Engineer: The target is a cupin type-2 domain-containing protein from unclassified Candidatus Bathyarchaeota, possibly just one domain of it.

Target sequence: MKTNSVDKAPRMSPAKGVEIIILGSSEKVMLTHIIAQPGAVVPDHKHPHDQIGTCIQGEGLLTSGGKKFKTVPGASWYIPGGEIHDWINTSKGETILIETFAPPREDYLSKAK

Starting minibinder: NLEERMESAEREVDEVAPKAKGEAGKDLMENALRFFKMMRVLEYYGEEEEEFSEEEFEEAEEVLEETLDRLEEALEEFKRENQ

Predicted structure:
């Protein structure tokens, strides 16, 4: 068993105003806690990893595969590997997402401190 | 006169984007991205009026104005450094 917490886990920033905290990673799955400032953007990108997420605070707008979805607390989304997506925090406060990836994001692991 | 500020900012970004260089140019383009993306959010909210509450519109407009404030500051900084 391995444990971590938001205040101790390694973290990295993929874009201004976005912090990704790696709460756990195995050979098969990764769990992240993402904090985004108001108006912060994760611009259009894709990756081979399957992604499943939910929102626990705030709200934003997810665009994926040409479809739009409000990321509000309690909502969930699945983004298959290779699907182009972006996201923006549309709230006046911090938005907090929980995102999982399978397999783990190696690029996050290499940059996290 | 938010609309006039938005139109002015769009024109200024278009004029300077080919010349955006260095840290001020990178900062300018990052702020422009946030502003333009937030504009598209508001356009989408307007197209789907029945799906969004008045409070959601007002909050998004506040975020848009904040991104515009930051873009205007970045434009001023870029102009100072590239006189």
């Amino acid at each position: 068993m391995k444990t971590n917490s938001v205040d101790k886990a390694p973290r990295m920033s993929p874009a201004k105003g976005v912090e990704i905290i790696i709460l756990g990673s195995s050979e098969k799955v990764m769990l992240t806690h993402i904090i985004a400032q108001p108006g912060a953007v994760v611009p259009d990108h894709k990756h081979p990893h399957d992604q499943i997420g939910t929102c626990i605070q705030g709200e934003g707008l997810l665009t994926s595969g040409g479809k739009k979805f409000k990321t509000v607390p309690g909502a969930s989304w699945y983004i298959p590997g290779g699907e182009i997506h972006d996201w923006i925090n549309t709230s006046k406060g911090e938005t907090i997402l929980i995102e999982t990836f399978a397999p783990p994001r190696e690029d996050y692991l290499s940059k996290a401190k | 006169n938010l609309e006039e500020r938005m139109e002015s900012a769009e024109r200024e970004v278009d004029e300077v984007a080919p010349k955006a260089k260095g840290e001020a140019g990178k900062d300018l383009m990052e702020n422009a991205l946030r502003f333009f993306k937030m504009m598209r959010v508001l356009e989408y909210y307007g197209e789907e009026e029945e799906e969004f509450s008045e409070e959601e519109f007002e909050e998004a407009e506040e975020v848009l104005e904040e991104t515009l404030d930051r873009l205007e500051e970045a434009l001023e900084e870029f102009k100072r450094e590239n006189q």

Analyst: All structures and changes in binding discussed here are computed predictions, not laboratory measurements.

Engineer: What does N31S do in the binder's helix 2?

Analyst: It scores level with the starting design, which remains the template. N31 only grazes target K16, and serine makes no lasting contact, so there seems little to lose.

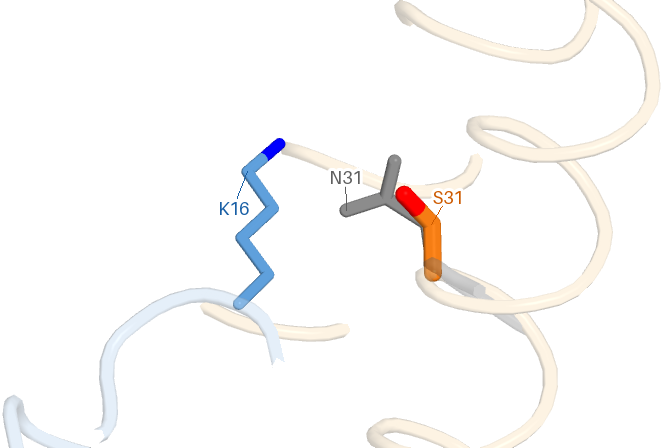
N31S near target K16, with the old side chain gray, the new one orange and target residues blue. Here and below, any dashes link polar atoms that lie close in one sampled model; only those that persist from model to model count as bonds in the text.

Engineer: And R34Q/M38T/R40E, all in helix 2?

Analyst: That scores far above the template and replaces it. Q34 keeps arginine's hydrogen bond to the target's K16 backbone and still rests on G39 and A40, but no longer on K16 or V41. M38 lay against target I88 and T90, whereas T38 just brushes G39 and I88. Neither residue at binder position 40 engages the target.

Binder E30 and N31 now meet target K16, and binder L33 reaches P43, though binder E62 stops packing against K92. Smaller side chains may let the helix settle better, but no single substitution can take the credit.

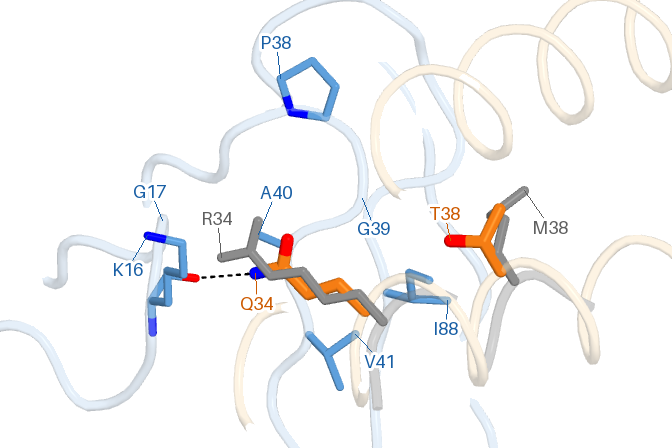
R34Q and M38T with target K16, G39, A40, V41 and I88.

Engineer: How does E59V fare in helix 3?

Analyst: It is predicted to be damaging. Binder E59 sits near the target's own E59, a like charge, but lies against target S91 and K92 and hydrogen-bonds to the K92 backbone. Valine retains the packing and removes the repulsion, yet loses the bond, which may matter more here.

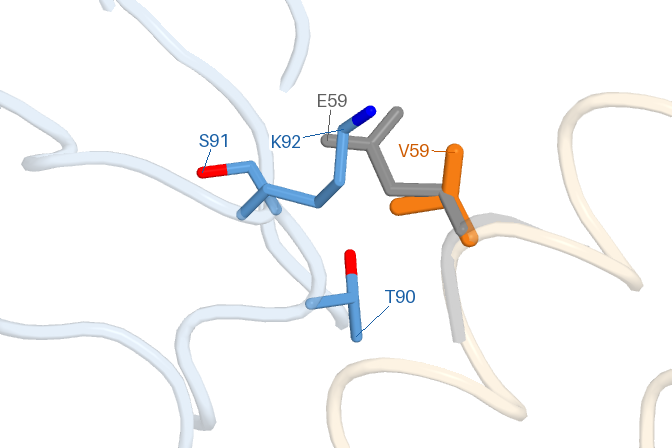
E59V beside target T90, S91 and K92.

Engineer: What about E30T/T38L/E59H?

Analyst: The combination scores below the template. T30 still touches target K16, and L38 leans more fully on I88. H59 trades its hold on target S91 and K92 for a hydrogen bond to target E59. Meanwhile, binder Q34 loses its bond to the K16 backbone and its contact with A40. Losses on either helix could be responsible.

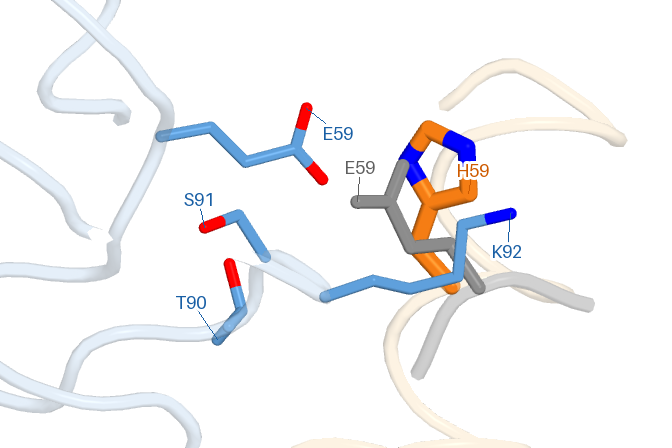
E59H with target E59, T90, S91 and K92.

Engineer: Next is E66I, in helix 3.

Analyst: This is predicted to be advantageous and becomes the template. Glutamate skims target P38, while isoleucine skims both P38 and K92. A nonpolar side chain plausibly suits the proline ring and lysine's hydrocarbon stem, although such light contacts explain little.

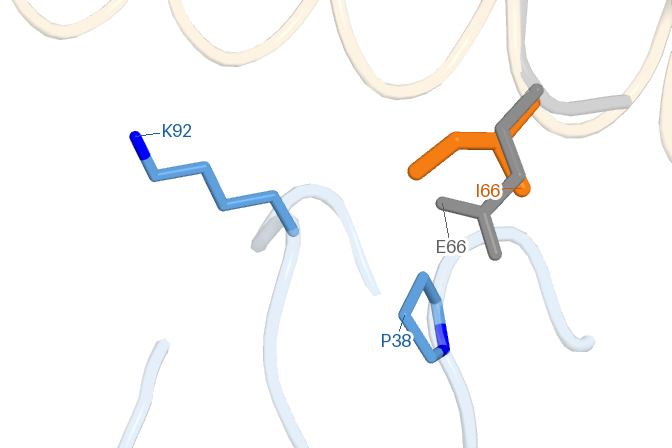
E66I near target P38 and K92.

Engineer: What happens with E56D, on the same helix?

Analyst: It is predicted to be tolerated, and the template stays. The shorter acid preserves both the salt bridge to target K70 and the proximity to the negative target E59.

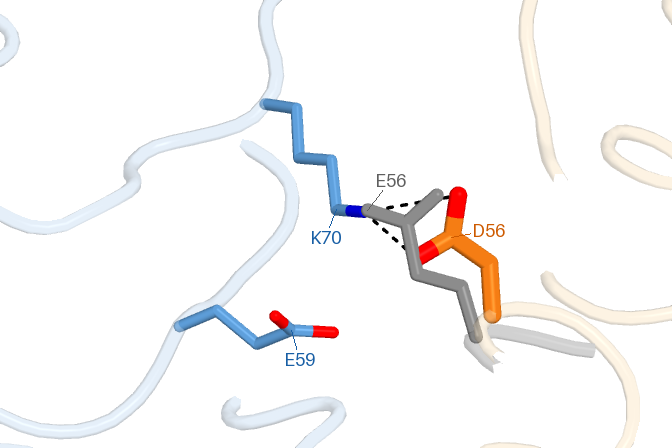
E56D with target E59 and K70.

Engineer: And E51D, in the loop between helices 2 and 3?

Analyst: It scores about the same as the template. Glutamate hardly reaches target K70 and aspartate has no persistent contact, suggesting a peripheral position.

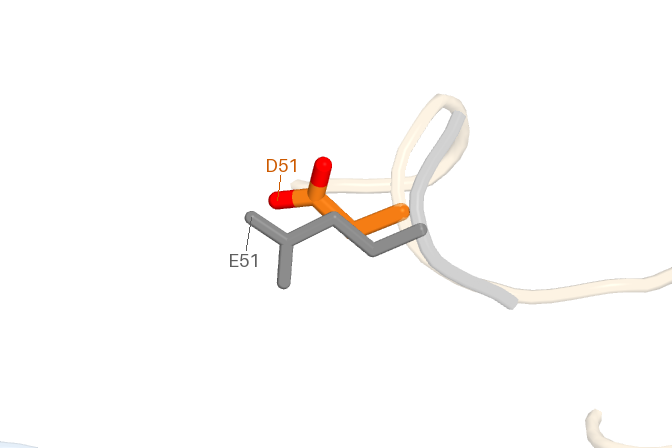
E51D, with no target residue close enough to draw.

Engineer: How does L33M/E59Q/R70K compare?

Analyst: Together they are predicted to be tolerated, without displacing the template. M33 adds target P43 to leucine's contact with V41. Q59 keeps the hydrogen bonds glutamate makes in this template, to target S91 and the K92 backbone, and adds one to target E59. Lysine at binder position 70 gives up arginine's bond to the target's P38 backbone. Gains and losses may cancel.

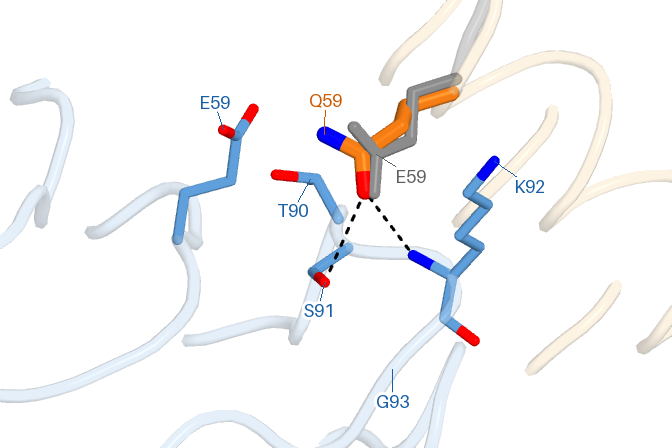
E59Q among target E59, S91 and K92.

Engineer: What does V41F/E56Q/R70N give?

Analyst: It scores far below the template. Binder V41, in helix 2, sits against target I88 and T90, while phenylalanine retains only I88. Q56 exchanges the salt bridge with target K70 for a hydrogen bond to target E59, and N70 drops the bond to the P38 backbone. The ring may be too bulky for valine's spot, but this round cannot isolate it.

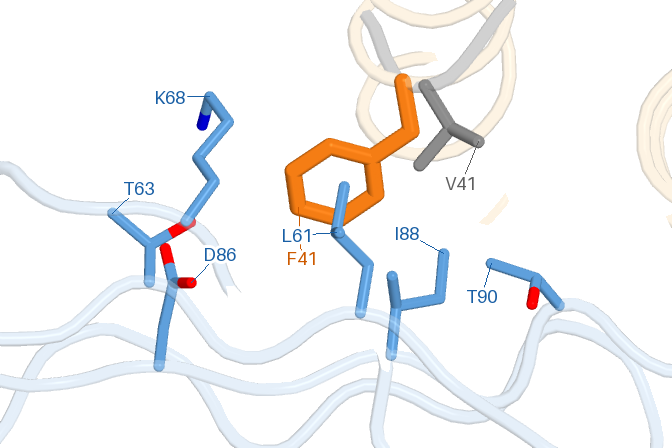
V41F facing target L61, I88 and T90.

Engineer: What about E56M alone?

Analyst: It scores on a par with the template, so it is not kept. Methionine lies along target K70 instead of forming a salt bridge, and the repulsion from target E59 disappears. The bridge therefore looks replaceable.

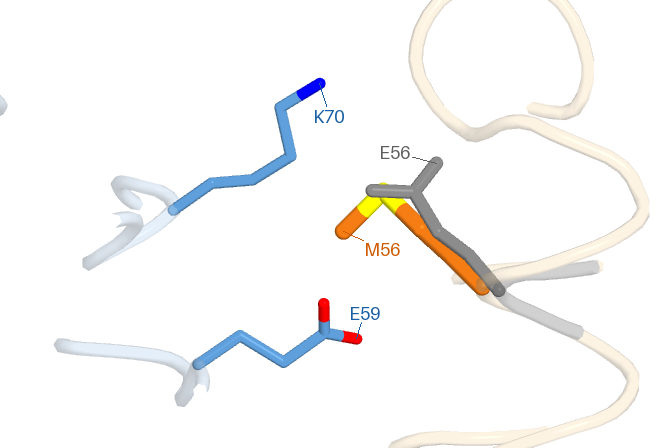
E56M with target E59 and K70.

Engineer: And E40R, restoring the starting residue?

Analyst: The reversal is predicted to be tolerated, and E40 stays. Neither side chain has a regular partner on the target. The second round's gain thus probably owes more to R34Q, M38T or both.

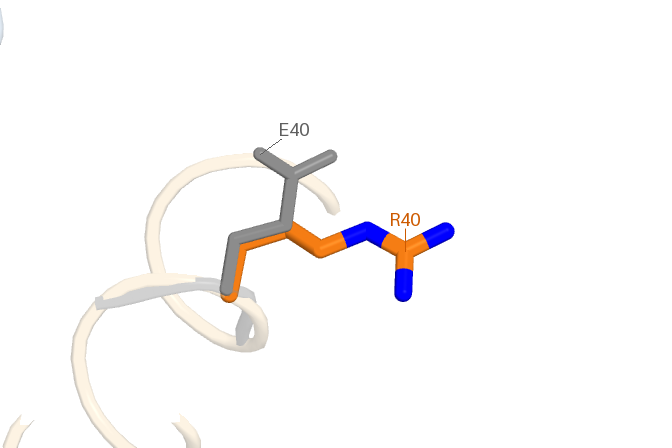
E40R, with no target residue near enough to show.

Engineer: How does Y44R do in helix 2?

Analyst: It is predicted to be damaging. Tyrosine covers target L61 and K68. Arginine still touches K68 but leaves L61 and brings two positive charges together. A neutral ring likely suits that leucine and lysine stem better.

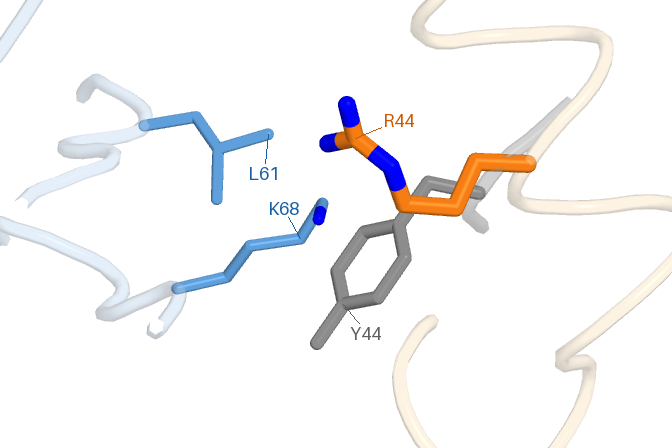
Y44R beside target L61 and K68.

Engineer: What comes of E59P?

Analyst: Proline scores below the template. It merely grazes target T90, giving up glutamate's bonds and packing at S91 and K92, and binder V63 slips off K92 too. Lacking a backbone NH, it may also distort helix 3.

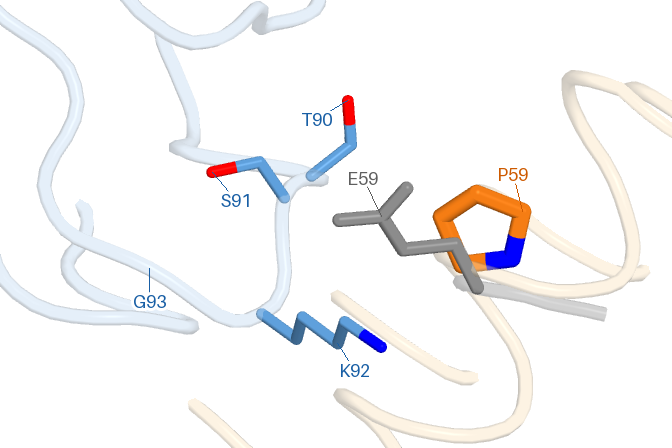
E59P near target T90, S91 and K92.

Engineer: And Q34V?

Analyst: That is predicted to be severely damaging. Valine touches target V41 but abandons G39, A40 and the hydrogen bond to the K16 backbone. Binder E30 and N31 also come away from K16. Arginine and glutamine both make that bond, so a long hydrogen-bond donor appears to anchor this stretch of helix 2.

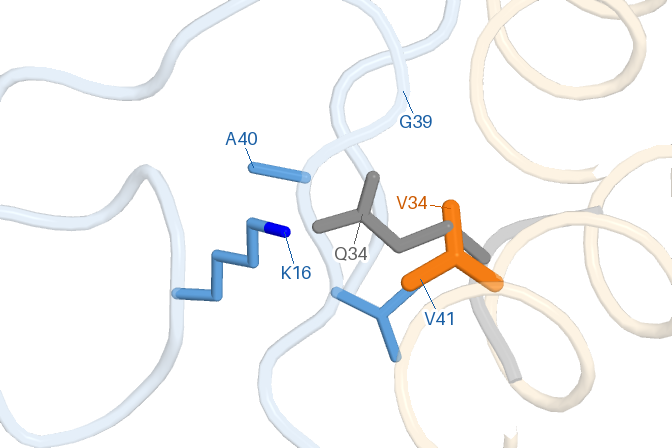
Q34V with target K16, G39, A40 and V41.

Engineer: What does T38A change?

Analyst: Very little: it scores level with the template, which stands. Threonine brushes target G39 and I88, and alanine only I88, so the hydroxyl seems dispensable.

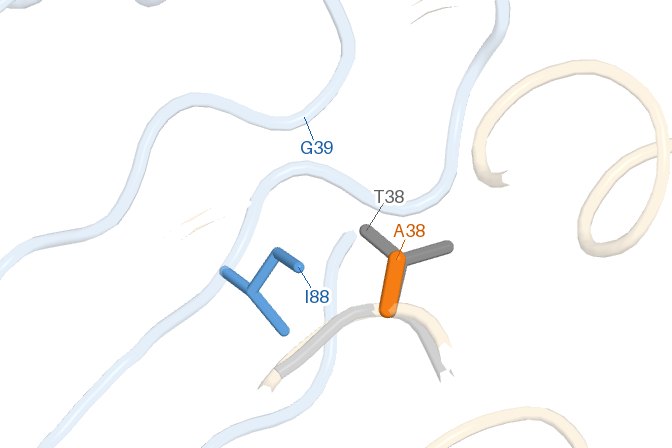
T38A near target G39 and I88.

Engineer: How about reversing a charge in helix 3 with R70E?

Analyst: It is predicted to be tolerated but is not adopted. Arginine's bond to the target's P38 backbone gives way to a salt bridge with target K16. Binder D27 loses its own bridge to that lysine, so one acid may simply stand in for another.

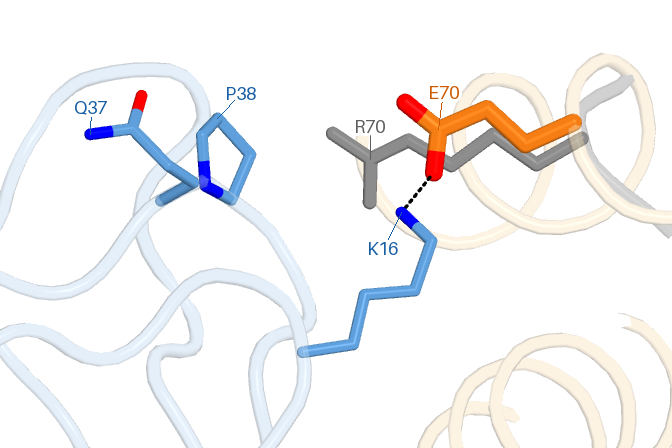
R70E with target K16, Q37 and P38.

Engineer: And L28A/E56D/E59D?

Analyst: The trio scores about even with the template and is not carried forward. Binder position 28 stays clear of the target, and D56 keeps the bridge to target K70. D59 loses the bonds and packing at target S91 and K92 while remaining near target E59. The contacts do not explain why this costs so little, and it cautions against calling those bonds essential.

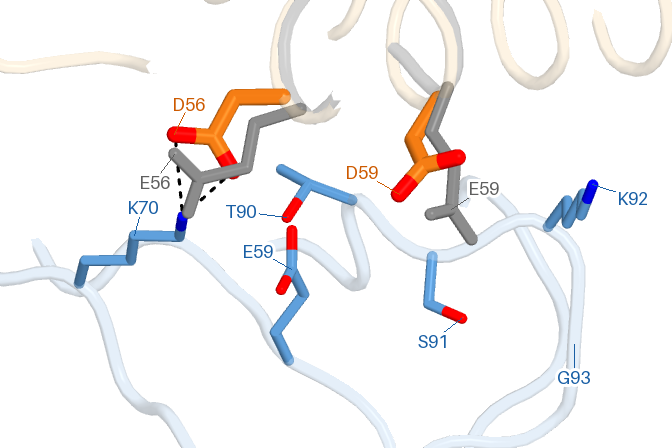
E59D and E56D with target E59, K70, S91 and K92.

Engineer: What is the effect of Y44P?

Analyst: It scores far below the template. Proline loses both of tyrosine's partners, target L61 and K68, and binder V41 shifts from target I88 to L61. Arginine retains K68 and suffers less, so fuller loss of packing, perhaps with a disturbed helix, could explain the larger drop.

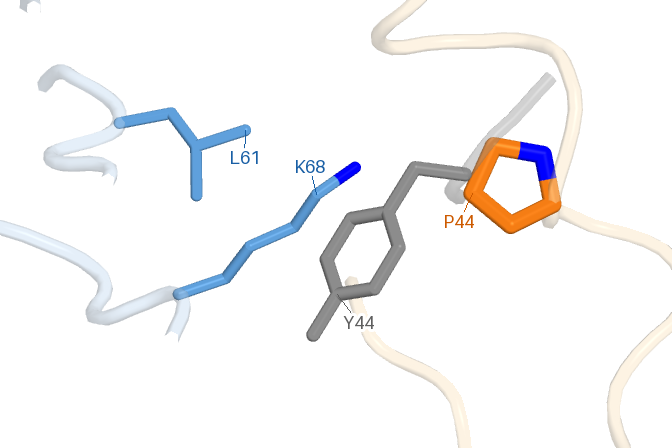
Y44P near target L61 and K68.

Engineer: What does N31S do on the current template?

Analyst: Here it is predicted to be advantageous and is kept. N31 now presses against target K16, whereas serine barely reaches it, and binder R70 gains contact with that lysine. In the first round N31 hardly touched K16, so shrinking it may help only once they sit close together.

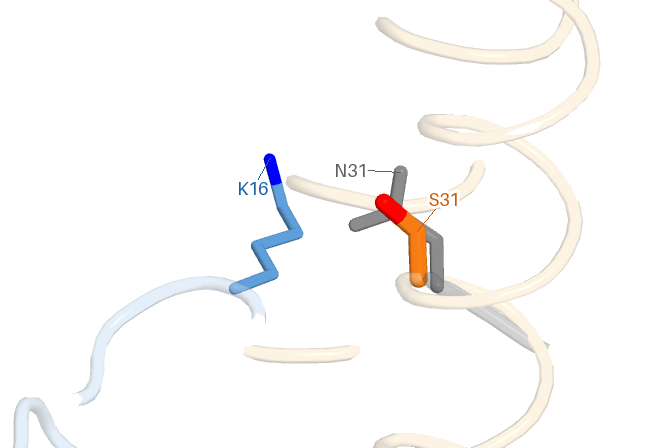
N31S beside target K16.

Engineer: Which design comes out best overall?

Analyst: The one carrying N31S/R34Q/M38T/R40E/E66I. It scores far above the start, with a confidently predicted interface.

Its sequence is: NLEERMESAEREVDEVAPKAKGEAGKDLMESALQFFKTMEVLEYYGEEEEEFSEEEFEEAEEVLEITLDRLEEALEEFKRENQ

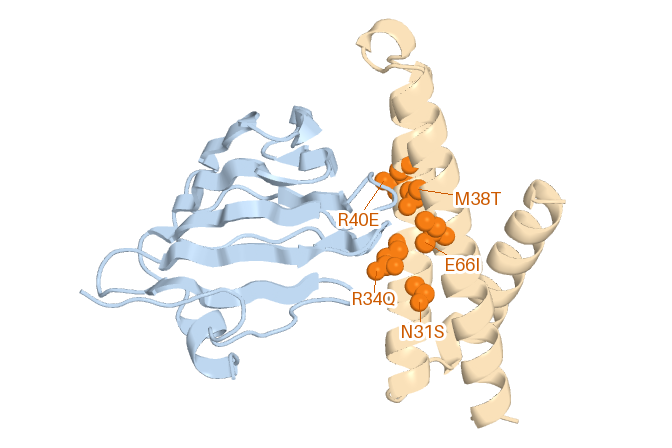
The final complex, with the target pale blue, the binder pale orange and side chains that differ from the start as orange spheres.

Engineer: So what does this target want from a binder?

Analyst: On helix 2, the predictions favor glutamine at position 34, bonding to the target's K16 backbone and lying over G39, A40 and V41, with small residues nearby at binder positions 31 and 38. They also favor tyrosine at 44 against target L61 and K68 and, less certainly, valine at 41 against I88 and T90. Binder D27 and K37 supply salt bridges to target K16 and D86, though neither is varied.

On helix 3, they favor nonpolar isoleucine at 66 beside target P38 and K92. Position 59 suits glutamate, near target S91 and K92, with glutamine or aspartate tolerated in combinations. Binder positions 40, 51, 56 and 70 look permissive.

They argue against valine at 34 or 59, arginine at 44 next to the target's lysine, proline at 44 or 59, and possibly a bulky ring at 41.